Antibody Fv variants against Gp45

The target was Gp45, possibly a single domain of it, with this sequence: MSLIKDAVTEAGGATVVATAFGISRISIYEWIDKGRVPEKRVLPLARLTNWKFTPHQLAPALYPNPRDGLPA

The starting binder was an antibody Fv: VH: QVQLVQSGAEVKKPGASVKVSCKAFGYTFTKSIMHWVRQAPGQGLEWVGYIIIDDGRTNYAQKFQGRVTMTRDTSISTAYMELSRLRSDDTAVYYCARDEQSLGGYDIWGQGTMVTVSS VL: DIQMTQSPSSVSASVGDRVTIACRASESSGISVNWYQQRPGKAPQLLIYANNFLQSGVPSRFSGSGSGTDFTLTINSLQPEDFATYYCQQDYWKSYTFGGGTKLEIK

The site comprised K5, T15, V16, A18, T19, R25, I26, Y29, E30, I32 and D33 in helices, and M1, I23 and S24 in loops. Target residues have no prefix, while H: and L: mark the binder's heavy and light chains, each numbered sequentially. All structures and binding effects here were computed, not measured. Each variant was compared with its parent, the best design so far.

In silico, L:Y96R in CDR-L3 left affinity about the same. The tyrosine had rested against I26, whereas the arginine found no steady partner. Hydrogen bonds from H:Y50 and H:S102 were lost, perhaps offset by new ones between H:Q101 and R25. The starting design remained the parent.

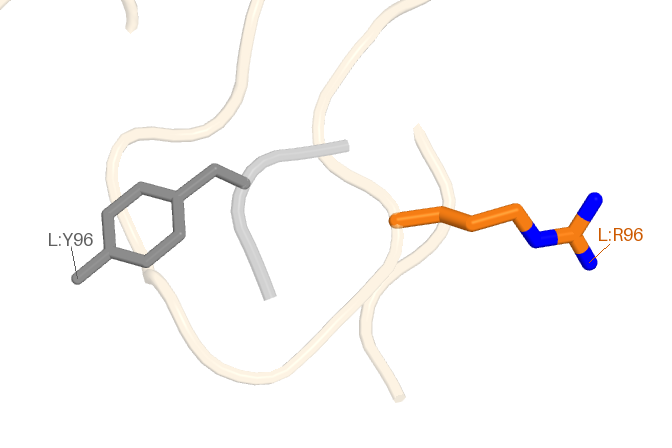
L:Y96R, with the old binder overlaid on the new pose, the old side chain gray and the new orange; target residues, blue in close-ups, are too distant to appear. In every panel, a dashed line is a polar contact in that particular model; the text follows the consensus of the predictions, so the two can differ.

The next mutation was L:W93M, and predicted binding improved. Methionine kept the tryptophan's contacts with Y29 and D33, while H:Q101 replaced H:S102 in bonding to the R25 backbone and H:Y50 lost its contacts. A slimmer, flexible side chain may have let the loops settle better. This variant became the parent.

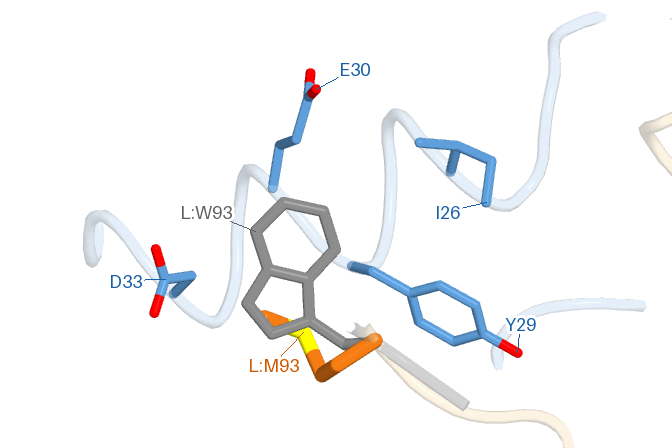
L:W93M beside target I26, Y29, E30 and D33.

With H:S102L/L:Y96L, affinity was expected to fall sharply. The CDR-H3 serine had hydrogen-bonded to the I23 backbone, and the tyrosine had only grazed R25, I26 and Y29. No reliable bound structure emerged, and neither mutation could be blamed individually.

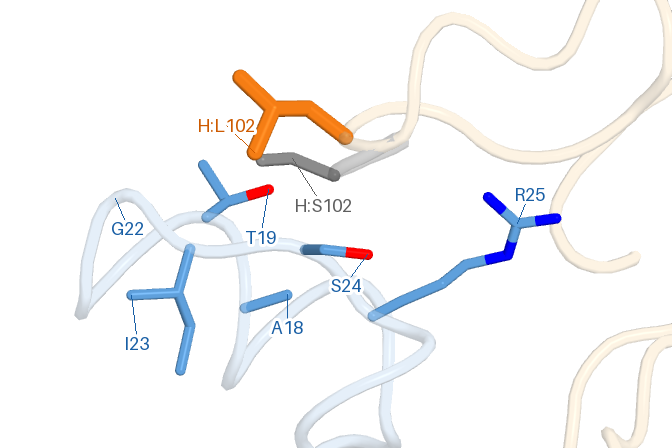
H:S102L among target A18, T19 and G22 through R25.

H:D99N, in CDR-H3, was modelled as a much looser binder than the parent. The aspartate had formed a salt bridge with R25, and the variant could not be placed with confidence. Asparagine is similar in size but neutral, which suggested that the charge mattered.

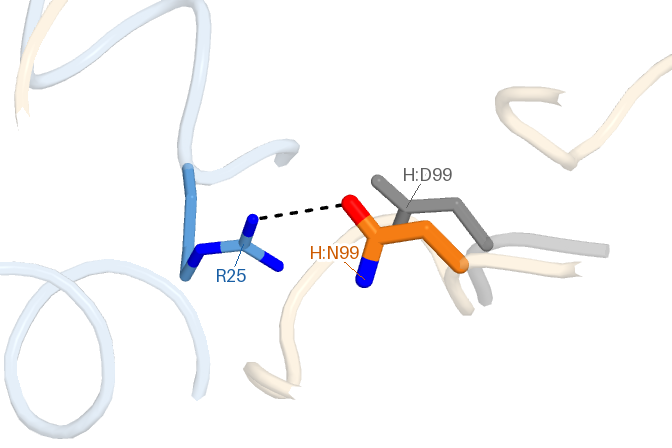
H:D99N beside target R25.

By computation, H:S102N made little difference to affinity. The hydrogen bond to the I23 backbone gave way to contact with A18, so that bond appeared dispensable. The parent kept its serine.

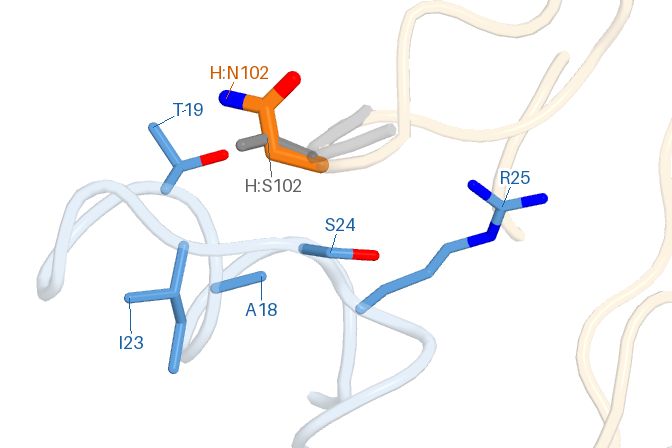
H:S102N near target A18, T19, I23, S24 and R25.

Another variant carried H:D99Y/L:M93Y, and predicted binding declined steeply. It replaced both the acid paired with R25 and the methionine lying against Y29 and D33, and yielded no dependable complex. Losing the charge could have sufficed, leaving the effect of L:Y93 unknown.

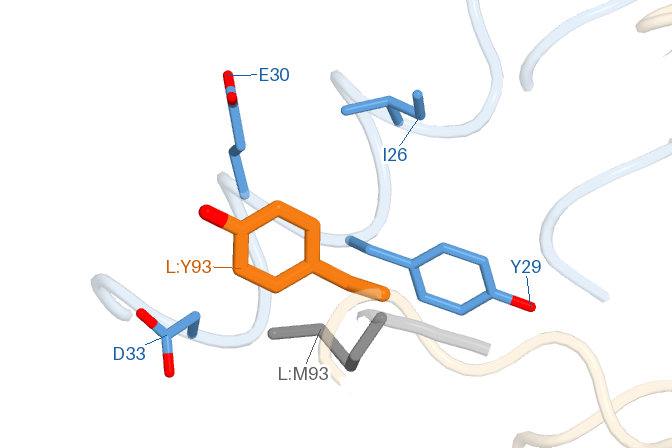
L:M93Y beside target I26, Y29, E30 and D33.

When the binder carried L:Y92I, its computed affinity fell. Both side chains touched Y29, so the contacts alone did not explain the loss. A flat ring may suit that surface better than a branched aliphatic group.

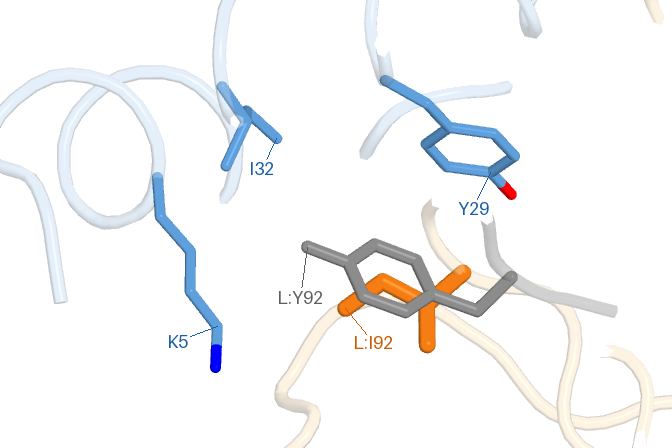
L:Y92I near target K5, Y29 and I32.

L:Y92F was evaluated next and predicted to bind more tightly than the parent. Phenylalanine retained Y29 and also reached K5, while H:Y50 regained contact with I26. Together with the isoleucine result, this suggested a preference for an aromatic ring without the polar hydroxyl. The mutation was carried forward.

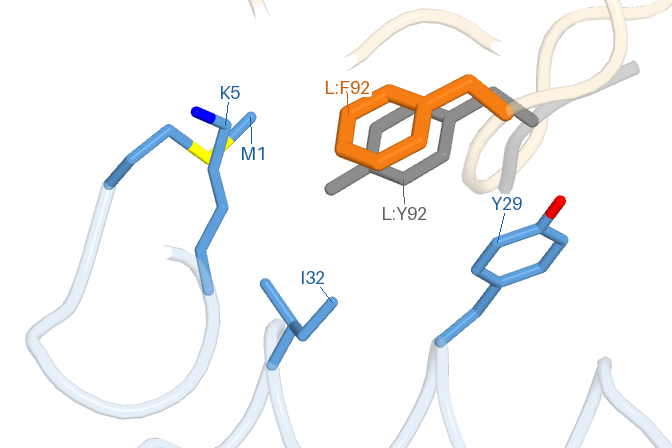
L:Y92F near target M1, K5, Y29 and I32.

In silico, H:D99L/H:L103Y lowered affinity greatly. In the parent, these positions supplied the salt bridge to R25 and a backbone hydrogen bond to T15; the variant's placement was too uncertain to read. Removal of the acid was again a plausible cause, although the tyrosine was not tested alone.

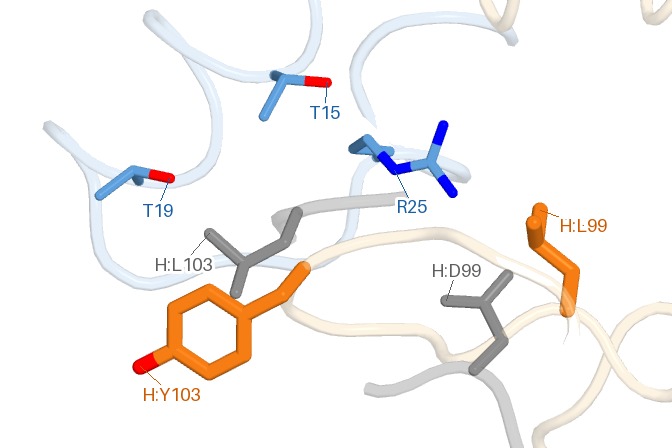
H:D99L/H:L103Y with target T15, T19 and R25.

Tryptophan was restored by L:M93W, and the modelled outcome was a large decline. Methionine had lain against Y29, I32 and D33. Tryptophan touched I26, Y29, E30 and D33 but missed I32, suggesting that fit mattered more than breadth of contact. Methionine stayed.

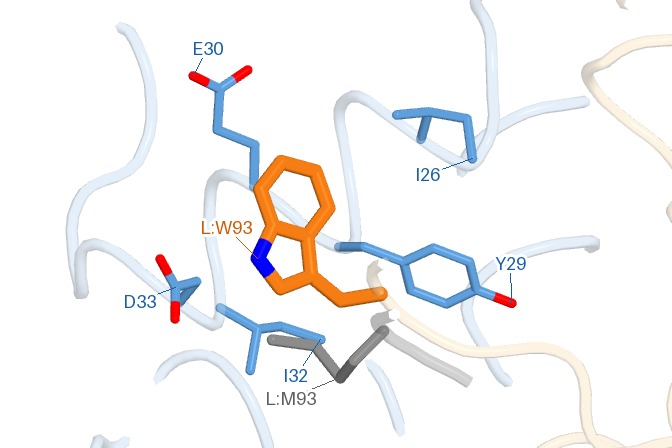
L:M93W among target I26, Y29, E30, I32 and D33.

With H:S102R, affinity was expected to hold roughly steady. Serine had touched A18 and hydrogen-bonded to T15 and I23. Arginine kept A18 and instead reached G22, bonding to its backbone. Elsewhere, H:Q101 gained a bond to S24 and H:Y50 lost I26. These exchanges apparently balanced, and the parent was retained.

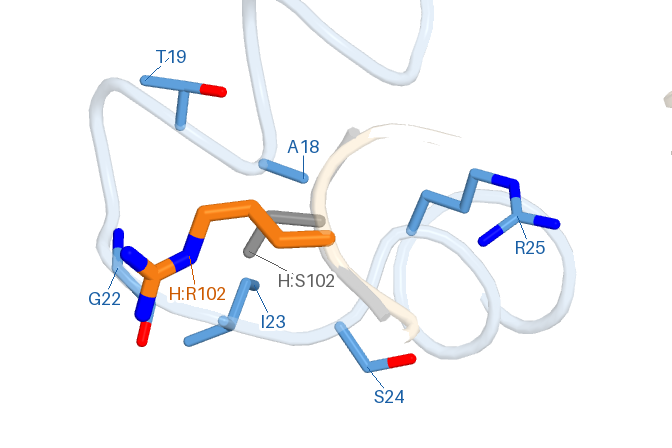
H:S102R among target A18, T19 and G22 through R25.

H:Y50L/L:D91N gave a far looser binder in the prediction, with no trustworthy bound arrangement. H:Y50 had contacted I26, while L:D91 had formed a salt bridge with R25 and hydrogen bonds with Y29. Neutralizing this other partner of R25 may have been costly, but the mutations were not separated.

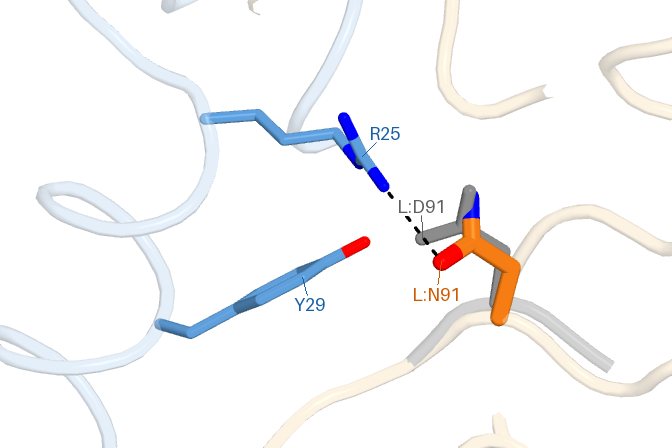
L:D91N beside target R25 and Y29.

By computation, H:Q101G/H:L103R raised affinity. Glycine gave up the glutamine's contact with S24 but kept the backbone hydrogen bonds to R25, and arginine preserved the leucine's backbone bond to T15. No new contact explained the gain, though glycine may have eased the loop's geometry. Both mutations entered the parent.

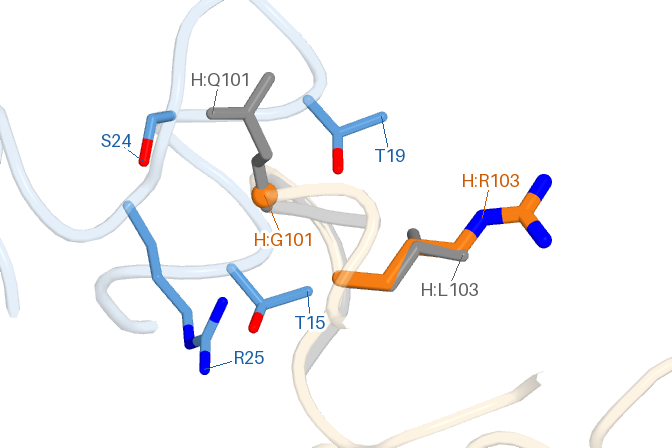
H:Q101G/H:L103R with target T15, T19, S24 and R25.

The binder then received H:R103L/L:D91E, and predicted binding declined. The backbone bond to T15 survived. Glutamate still paired with R25 and bonded to Y29, but the backbone bond from that position to Y29 disappeared, as did the contact between L:F92 and Y29. The longer acid may have shifted CDR-L3, although losing H:R103 could also have contributed.

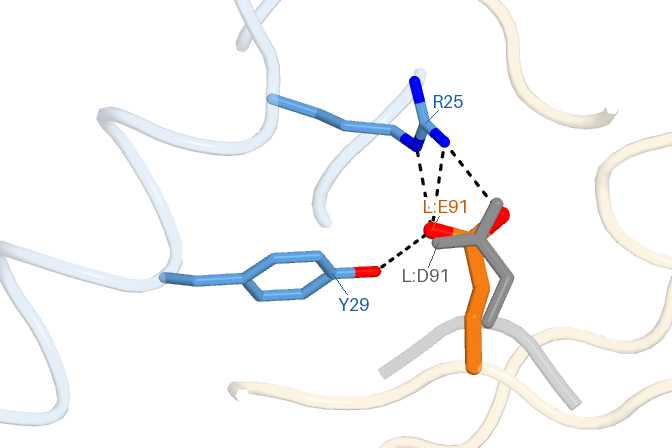
L:D91E beside target R25 and Y29.

When the binder carried H:D99Y alone, its computed affinity fell sharply. Tyrosine touched R25 and I26 and hydrogen-bonded to R25, but the salt bridge was gone. H:G101 and H:S102 also lost bonds, to R25 and I23 respectively. New bonds to R25 from L:S32 and L:D91 apparently could not compensate.

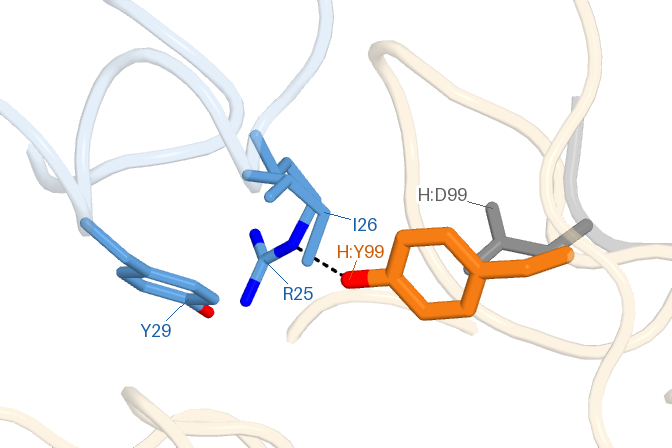
H:D99Y near target R25, I26 and Y29.

H:I33S, in CDR-H1, was modelled as a looser binder than the parent. Isoleucine had sat against I26, which the small, polar serine scarcely reached, and the bond from H:S102 to I23 was lost too. The likely cost was reduced hydrophobic contact.

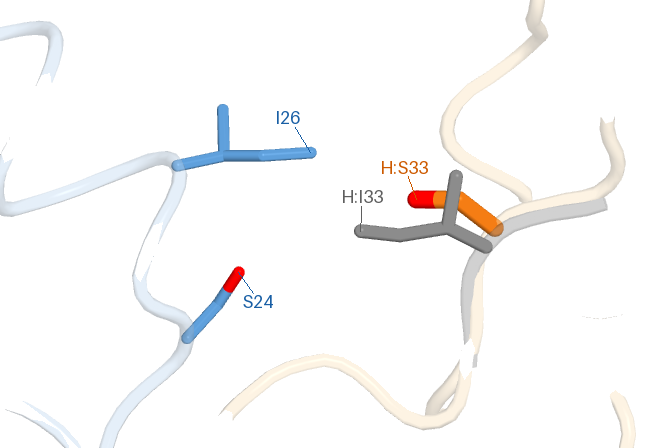
H:I33S beside target S24 and I26.

In silico, L:D91W/L:M93V greatly reduced affinity. Tryptophan leaned against R25 without the aspartate's salt bridge or its bonds to Y29. The shorter valine kept Y29 but missed I32 and D33, and L:F92 lost Y29. Either lost charge or poorer packing could have been responsible.

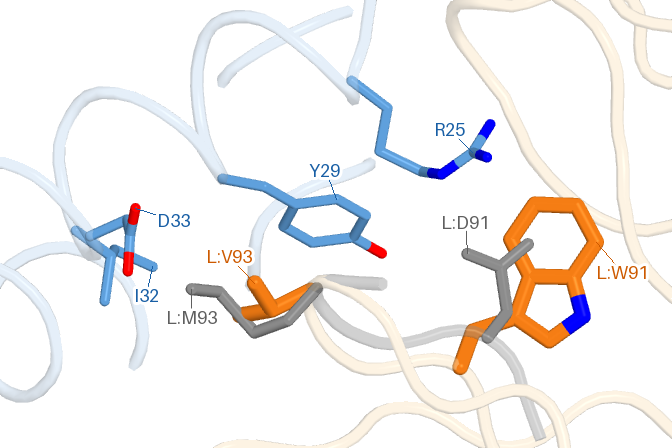
L:D91W/L:M93V with target R25, Y29, I32 and D33.

A further variant carried H:D99N/H:G101L, and predicted binding dropped steeply. Asparagine offered R25 a hydrogen bond in place of the salt bridge. Leucine touched S24 but kept only part of the glycine's backbone bonding to R25. The H:R103 backbone switched from T15 to R25, and H:S102 lost I23. The earlier result for H:D99N alone made lost charge the likeliest explanation.

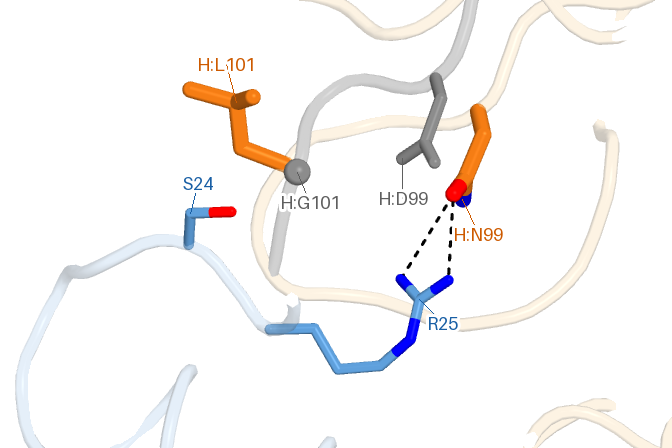
H:D99N/H:G101L beside target S24 and R25.

The best design overall carried H:Q101G/H:L103R/L:Y92F/L:W93M. It had a confidently modelled interface and was predicted to bind far better than the start. Its sequence was: VH: QVQLVQSGAEVKKPGASVKVSCKAFGYTFTKSIMHWVRQAPGQGLEWVGYIIIDDGRTNYAQKFQGRVTMTRDTSISTAYMELSRLRSDDTAVYYCARDEGSRGGYDIWGQGTMVTVSS VL: DIQMTQSPSSVSASVGDRVTIACRASESSGISVNWYQQRPGKAPQLLIYANNFLQSGVPSRFSGSGSGTDFTLTINSLQPEDFATYYCQQDFMKSYTFGGGTKLEIK

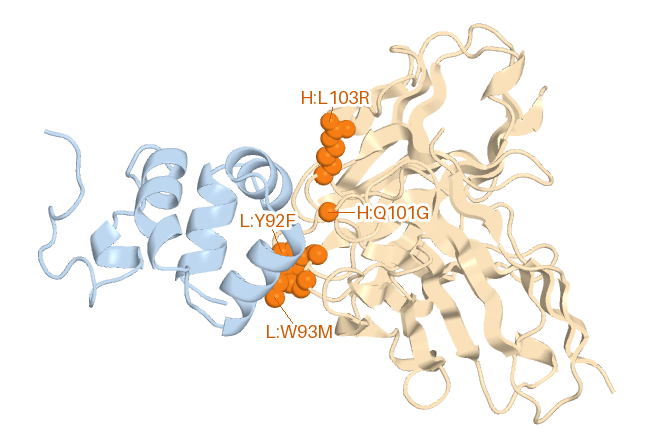
The final complex, with the target pale blue, the binder pale orange and side chains that differ from the start shown as orange spheres.

Above all, the predictions favored aspartates at H:99 and L:91, both paired with R25. Every variant that removed either charge fared far worse, although only H:D99 was changed in isolation. They also favored hydrophobic H:I33 against I26, phenylalanine at L:92 against K5 and Y29, and flexible methionine at L:93 across Y29, I32 and D33. H:Y50 against I26, a salt bridge from H:R57 to E30, and L:Y49 and L:A50 against T15 added to the modelled interface, though their individual worth was untested.

In CDR-H3, the predictions preferred H:G101 and H:R103 as a pair, bonding through their backbones to R25 and T15, while H:102 accepted serine, asparagine or arginine about equally. They argued against neutralizing the acids around R25, shrinking H:I33 to serine, replacing the ring at L:92 with isoleucine, and placing bulky tryptophan at L:93.